# Shaping a nanobody to a nucleotidyltransferase domain

A positively charged arginine sits on a helix of this site, just after a pair of acidic residues, on a surface that also offers aromatic rings and further carboxylates. The target is a polymerase beta nucleotidyltransferase domain-containing protein from Candidatus Shapirobacteria, and the binder is a nanobody. All structures and binding outcomes here are computer predictions, not measurements.

Target sequence: MKKIYKNIALKYASILNKNGINVDALYLFGSRIKGTNDKYSDLDTCIVSKSFGEDRVKNSADLYFYTKNASPLIEPHPFSLTDFKDKSNDFAQEIQKTGVRII

Starting nanobody: QVKLEESGGGLVQAGGSLRLSCAASGSISRIRYVGWFRQAPGKEREFVADIYLKRGYTYYADSVKGRFTIYRDNYKNTVYLQMNSLKPEDTAVYYCNALQGRPFPVYWGQGTQVTVSS

This is the structural model for those sequences.
Amino acid sequence: MKKIYKNIALKYASILNKNGINVDALYLFGSRIKGTNDKYSDLDTCIVSKSFGEDRVKNSADLYFYTKNASPLIEPHPFSLTDFKDKSNDFAQEIQKTGVRII
Amino acid sequence: QVKLEESGGGLVQAGGSLRLSCAASGSISRIRYVGWFRQAPGKEREFVADIYLKRGYTYYADSVKGRFTIYRDNYKNTVYLQMNSLKPEDTAVYYCNALQGRPFPVYWGQGTQVTVSS
């Protein structure tokens, strides 16, 4: 994994924490982590937060808002603590299996 | 510009099933997520389910998990919500929405009424 991706992720987490979105975990995943990306690929960024409720549109909007302060590459994906730990959540399971935990 | 059109609502007995459709048109290649929310009279709008179109991963509210299934038809640019084992508390107007990539606009459909009688 390129060091630049880790630096982008840490900057993004800092911005989120400063703005009331507690970052309980951060995973990078997807093509840039698998090495199957092209130069236009997103940096898929999973944010696990106790600040997130069930309204995923609101959670996504909050995460997208702060990408402008970190990097245009970021594609954020919100998860509550509960849903990220749920073994029946296929997306959460894929991220845990194939992603890299930064925080 | 994305336009969303819901259909498939109606009246059904408790224990029954309905399938809602959300047909998308316009600039659909940039859509990242499609989801469903519902709102009963006098209540706040609540999340039901969504699907991440890039990989097909789904996410459900606890209240509908195991009973509702969200899925897409790539051929028709349509996302469906299959609702099984319906209960009177599922009665609401159901709205689909779409989240695009930058600048992250959210689009909403007009809503479709679902009424579950006991």

Numbering runs sequentially along each chain, not by an antibody scheme. Each candidate mutates the running best, initially the starting nanobody, and is compared with it.

## Candidate 1: phenylalanine 104 to isoleucine

Problem: The binder's Phe104, in CDR3, rests against target Tyr64. What happens with isoleucine?

Solution: Predicted binding is essentially unchanged, so the running best stays. Ile104 touches target Ala61 and Tyr64, suggesting that this patch does not require a ring.

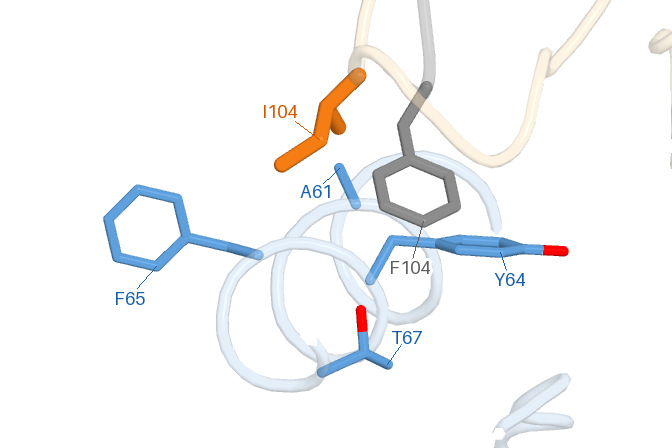
Phenylalanine 104 to isoleucine near target Ala61 and Tyr64, with the old side chain gray, the new one orange and target residues blue. The close-ups each come from a single predicted structure, whose polar contacts are dashed; the text follows the consensus of the predictions, so the two can differ.

## Candidate 2: tyrosine 59 to aspartate, arginine 102 to tyrosine

Problem: In CDR2, Tyr59 contacts target Arg56, Phe79 and Asp83. In CDR3, Arg102 hydrogen-bonds to target Thr67 and the Ser71 and Pro72 backbone. How do these mutations fare together?

Solution: The predicted effect is neutral, and neither is kept. Asp59 gains a salt bridge to target Arg56 and a hydrogen bond to Asn89, but lies near the like-charged Asp83. Tyr102 only packs against target Pro72. Gains and losses may cancel.

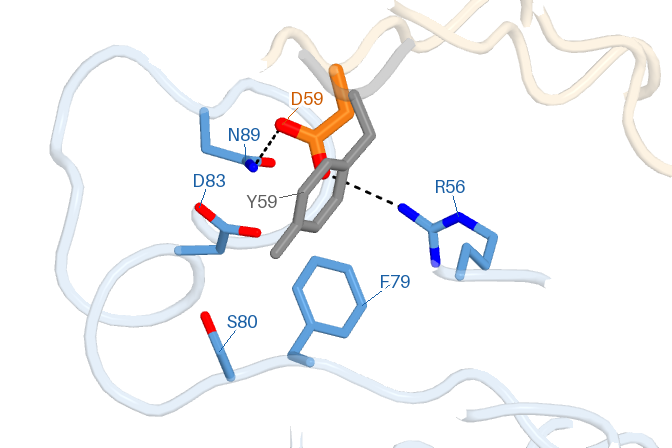
Tyrosine 59 to aspartate near target Arg56, Asp83 and Asn89.

## Candidate 3: aspartate 50 to leucine

Problem: Asp50, in CDR2, forms a salt bridge with target Arg56. What does leucine do here?

Solution: Predicted binding is weaker, and the mutation is dropped. Leu50 still lies against the arginine, but nonpolar contact apparently cannot replace the charge pairing.

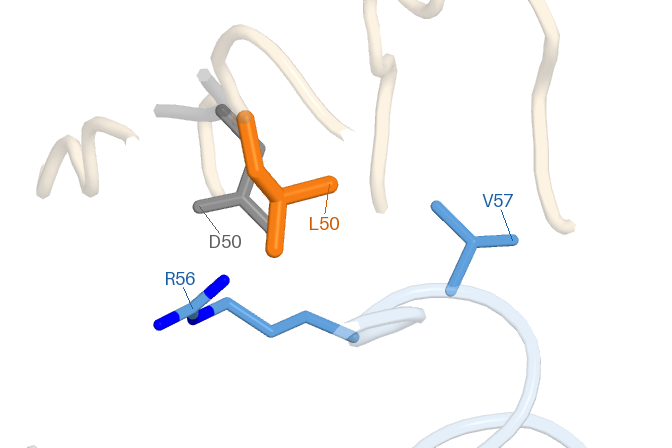
Aspartate 50 to leucine near target Arg56 and Val57.

## Candidate 4: tyrosine 57 to arginine, phenylalanine 104 to tyrosine

Problem: Tyr57, in CDR2, lies against target Phe91 and Glu94, while the binder's Phe104 meets target Tyr64. What follows from changing both?

Solution: Predicted binding holds level, and neither is retained. Arg57 packs against target Asp90 and Phe91 and pairs with Glu94, while Tyr104 still meets target Tyr64. Each plausibly preserves its predecessor's role.

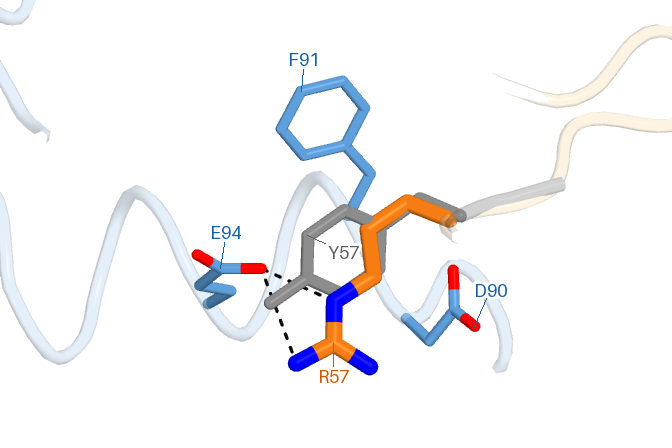
Tyrosine 57 to arginine near target Asp90, Phe91 and Glu94.

## Candidate 5: glycine 101 to leucine

Problem: Gly101, in CDR3, has no lasting contact with the target. What does a leucine side chain change?

Solution: The predicted effect is positive, making this the running best. Leu101 settles against target Glu75 and Pro76, probably filling unused space. The binder's Arg55 and Arg102 also gain salt bridges, to target Glu94 and Asp42 respectively.

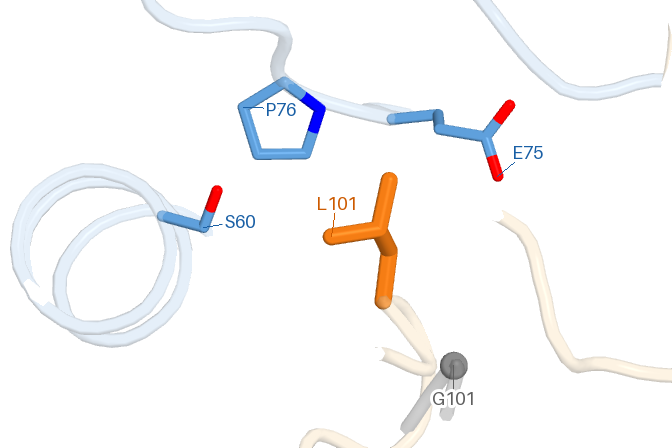
Glycine 101 to leucine near target Glu75 and Pro76.

## Candidate 6: leucine 101 to isoleucine, phenylalanine 104 to arginine

Problem: The binder's Leu101 touches target Glu75 and Pro76, and its Phe104 covers target Ser60, Ala61 and Tyr64. How does this pair of replacements fare?

Solution: Predicted binding is much weaker, so both are discarded. Ile101 shifts to target Tyr64, Arg104 finds no steady partner, and the salt bridges just gained disappear. Either mutation could be responsible.

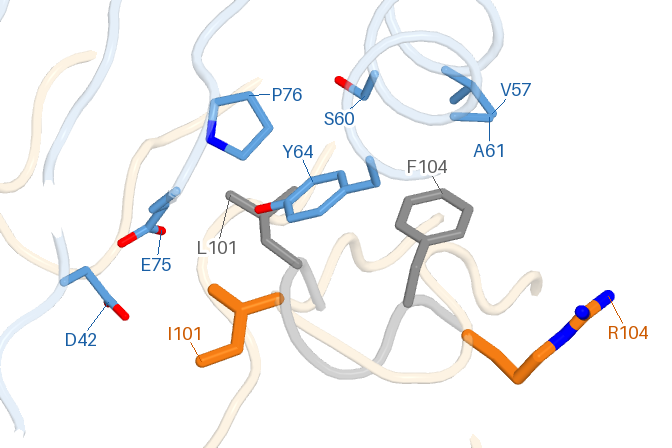
Leucine 101 to isoleucine and phenylalanine 104 to arginine near target Ser60, Ala61, Tyr64, Glu75 and Pro76.

## Candidate 7: tyrosine 59 to aspartate, leucine 101 to valine

Problem: The binder's Tyr59 hydrogen-bonds to target Asp83, and its Leu101 meets target Glu75 and Pro76. What happens when both become shorter?

Solution: The predicted effect is strongly negative, and the running best stands. Asp59 again sits near both target Arg56 and Asp83, while Val101 reaches only target Glu75. Asp59 appeared earlier in a neutral pair, which casts suspicion on valine without isolating it.

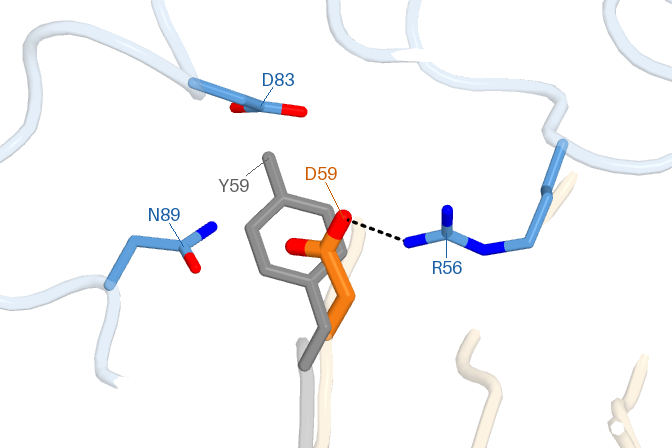
Tyrosine 59 to aspartate near target Arg56 and Asp83.

## Candidate 8: tyrosine 52 to threonine

Problem: Tyr52, in CDR2, packs against target His77 and Phe91. What is the effect of threonine?

Solution: Predicted binding is far weaker, and tyrosine stays. The complex has no reliable modelled arrangement, so new contacts cannot be described. Threonine may be too small to span the target's rings.

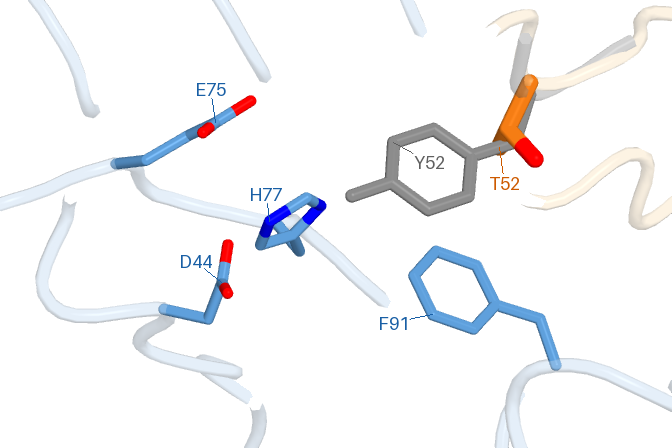
Tyrosine 52 to threonine near target His77 and Phe91.

## Candidate 9: arginine 102 to lysine

Problem: The binder's Arg102 pairs with target Asp42, touches Pro72 and Leu73, and hydrogen-bonds to the Pro72 backbone. How does lysine compare?

Solution: Predicted binding is stronger, and this becomes the running best. Lys102 keeps the salt bridge and backbone bond while lying along target Tyr64 and Glu75. Its slimmer tip may fit better here.

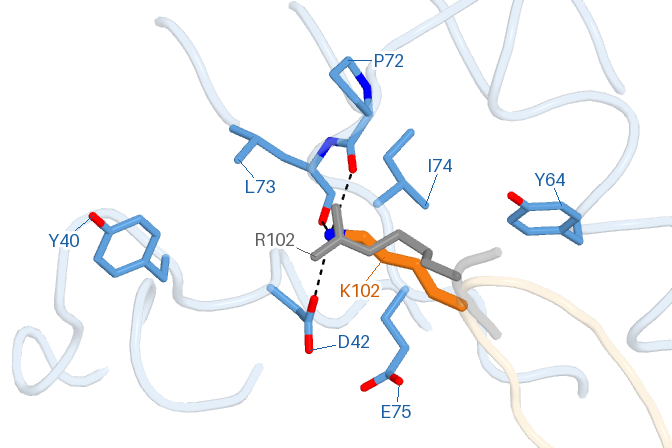
Arginine 102 to lysine near target Asp42, Tyr64, Pro72 and Glu75.

## Candidate 10: tyrosine 59 to tryptophan

Problem: The binder's Tyr59 is now modelled against target Arg56 and Asn89. What does a larger ring system do?

Solution: The predicted effect is negative, so tyrosine remains. Trp59 additionally reaches target Phe79 and Phe91, but the binder's Tyr33 loses its hydrogen bond to target Arg56. The extra bulk may disturb its surroundings.

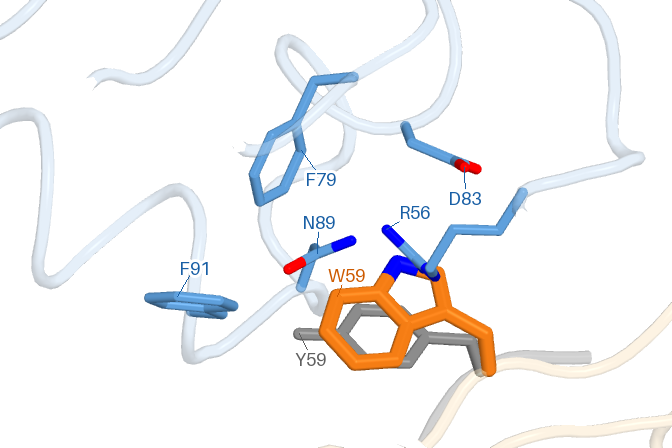
Tyrosine 59 to tryptophan near target Arg56, Phe79, Asn89 and Phe91.

## Candidate 11: leucine 101 to aspartate

Problem: The binder's Leu101 now rests on target Glu75 and His77. What happens with aspartate?

Solution: Much weaker binding is predicted, and leucine stays. Asp101 makes no stable contact, and the binder's Arg30 and Arg32 lose salt bridges to target Asp42. This acidic region probably repels another carboxylate.

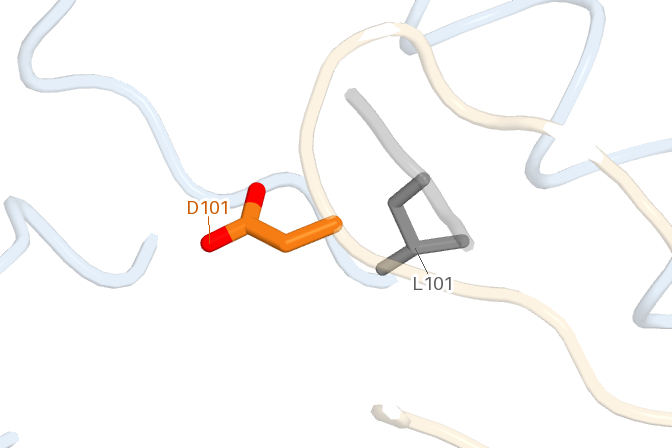
Leucine 101 to aspartate, with the old binder laid onto the new pose and no target residue near enough to draw.

## Candidate 12: tyrosine 57 to asparagine

Problem: The binder's Tyr57 lies across target Asp90, Phe91 and Glu94, hydrogen-bonding to the last. How does asparagine fare?

Solution: The predicted effect is sharply negative, and the mutation is set aside. Asn57 touches only target Phe91, apparently lacking the reach of tyrosine or arginine.

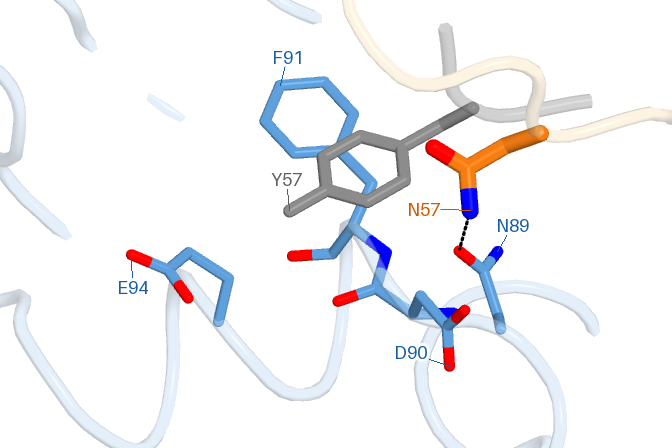
Tyrosine 57 to asparagine near target Asp90, Phe91 and Glu94.

## Candidate 13: tyrosine 33 to arginine

Problem: Tyr33, in CDR1, packs against and hydrogen-bonds to target Arg56. What does arginine bring?

Solution: Predicted binding is far weaker, leaving the running best in place. Arg33 hydrogen-bonds to target His77 but puts positive charge beside Arg56, a likely source of repulsion. The binder's Arg30 also loses its salt bridges.

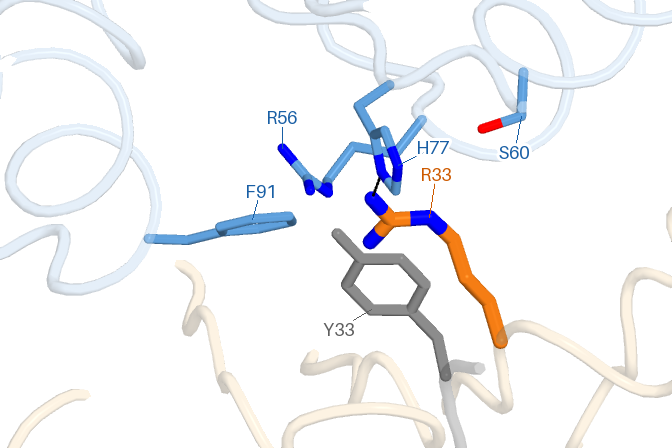
Tyrosine 33 to arginine near target Arg56 and His77.

## Candidate 14: lysine 54 to arginine, proline 105 to lysine

Problem: In the running best, neither Lys54 in CDR2 nor Pro105 in CDR3 touches the target consistently. What comes of replacing both?

Solution: The predicted effect is positive, and both are carried forward. Arg54 forms salt bridges with target Asp44 and Glu75. Lys105 has no steady partner, although the binder's Phe104 now reaches target Val57. The bridges are a plausible cause, but a change in the CDR3 loop could contribute too.

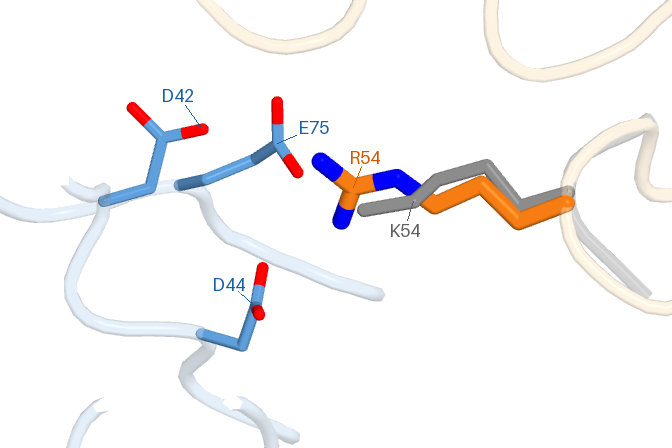
Lysine 54 to arginine near target Asp44 and Glu75.

## Candidate 15: tyrosine 57 to lysine

Problem: The binder's Tyr57 still covers target Asp90, Phe91 and Glu94. What is the result with lysine?

Solution: Weaker binding is predicted, so tyrosine is retained. Lys57 merely grazes target Asp90. Length and charge seem insufficient without a flat group, which both tyrosine and arginine can lay against target Phe91.

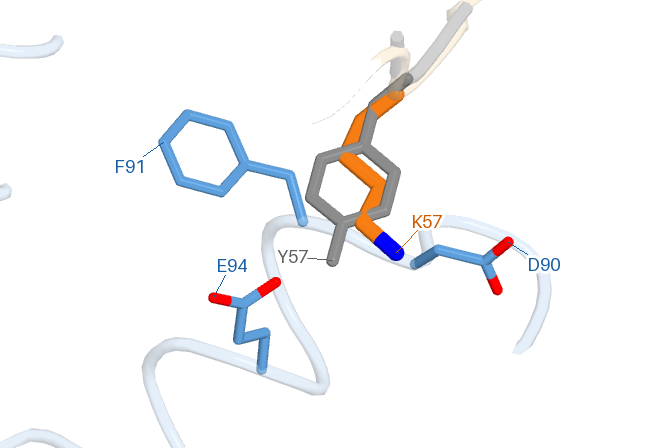
Tyrosine 57 to lysine near target Asp90, Phe91 and Glu94.

## Candidate 16: phenylalanine 104 to glutamine

Problem: The binder's Phe104 spans target Val57, Ser60, Ala61 and Tyr64. How does a polar amide compare?

Solution: Predicted binding is about the same, and phenylalanine stays. Gln104 keeps most of the packing and hydrogen-bonds to target Ser60 and the Val57 backbone, perhaps offsetting the loss of the ring.

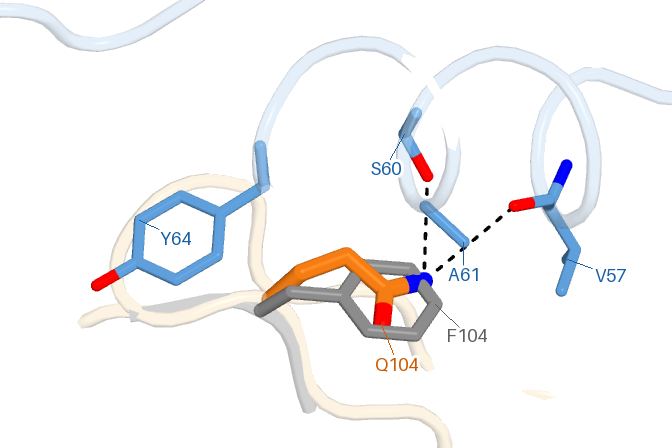
Phenylalanine 104 to glutamine near target Val57, Ser60, Ala61 and Tyr64.

## Candidate 17: aspartate 50 to asparagine

Problem: The binder's Asp50 pairs with target Arg56. What happens with a similar shape but no charge?

Solution: The predicted effect is strongly negative, and aspartate remains. Asn50 hardly meets the arginine, and the binder's Tyr33 stops packing against it. This points to the charge itself as important.

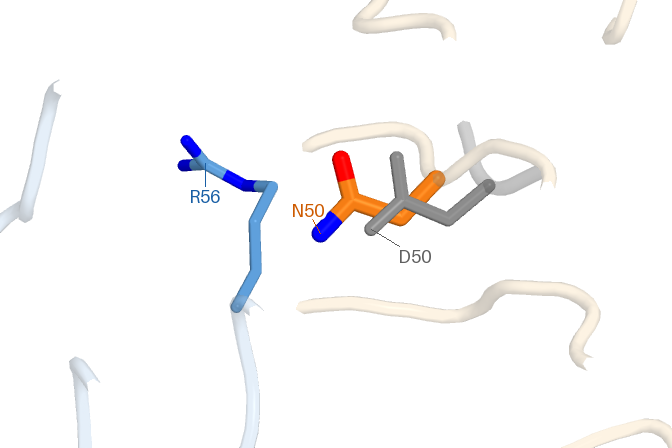
Aspartate 50 to asparagine near target Arg56.

## Candidate 18: aspartate 50 to tryptophan

Problem: What if tryptophan replaces the binder's Asp50, the salt-bridge partner of target Arg56?

Solution: Predicted binding is much weaker, so the mutation is dropped. Trp50 lies against the arginine, while the binder's Tyr33 shifts to target His77 and Phe91. As with leucine and asparagine, the missing salt bridge is the likely cost.

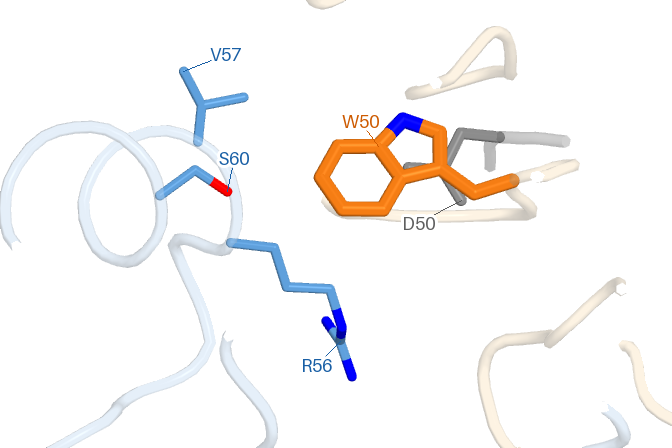
Aspartate 50 to tryptophan near target Arg56, Val57 and Ser60.

## Candidate 19: asparagine 97 to proline

Problem: Asn97, at the base of CDR3, only brushes target Val57. What does proline do there?

Solution: The predicted effect is large and negative, and asparagine stays. Pro97 makes no steady contact, and the binder's Leu99 leaves target Val57. These small contact changes hardly explain the result; proline may distort the backbone supporting the loop.

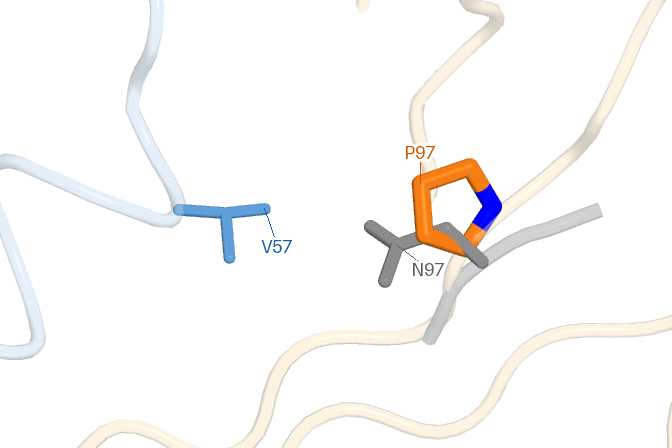
Asparagine 97 to proline near target Val57.

## The resulting design

Candidate 14 is the best overall, with a confidently modelled interface and far stronger predicted binding than the start. It carries glycine 101 to leucine, arginine 102 to lysine, lysine 54 to arginine and proline 105 to lysine.

Final nanobody: QVKLEESGGGLVQAGGSLRLSCAASGSISRIRYVGWFRQAPGKEREFVADIYLRRGYTYYADSVKGRFTIYRDNYKNTVYLQMNSLKPEDTAVYYCNALQLKPFKVYWGQGTQVTVSS

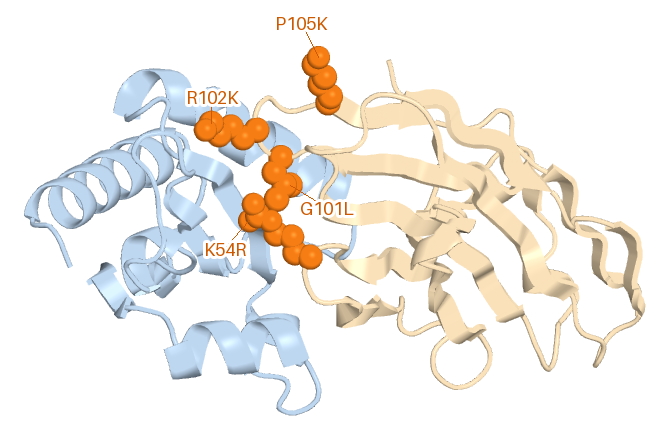
The final complex, with the target pale blue, the binder pale orange and side chains that differ from the start as orange spheres.

## What this target wants

The predictions favor matching charges region by region. Target Arg56 suits the binder's Asp50, with Tyr33 alongside. The acidic patch of target Asp42, Asp44 and Glu75 suits the binder's Arg30, Arg32, Arg54 and Lys102.

They also favor side chains shaped to their neighbors: binder Tyr52 against target His77 and Phe91, a long, flat residue at binder position 57 over target Phe91 and Glu94, and leucine at binder position 101 beside target Glu75. Tyrosine is preferred to tryptophan at binder position 59. Binder position 104, facing the target helix around Tyr64, accepts varied uncharged side chains.

In the binder, the predictions argue against removing the charge at position 50, placing arginine at 33 or aspartate at 101, shrinking 52 or 57, and putting proline at 97. Isoleucine or valine at 101 and arginine at 104 are also suspect, though they appear only in paired mutations.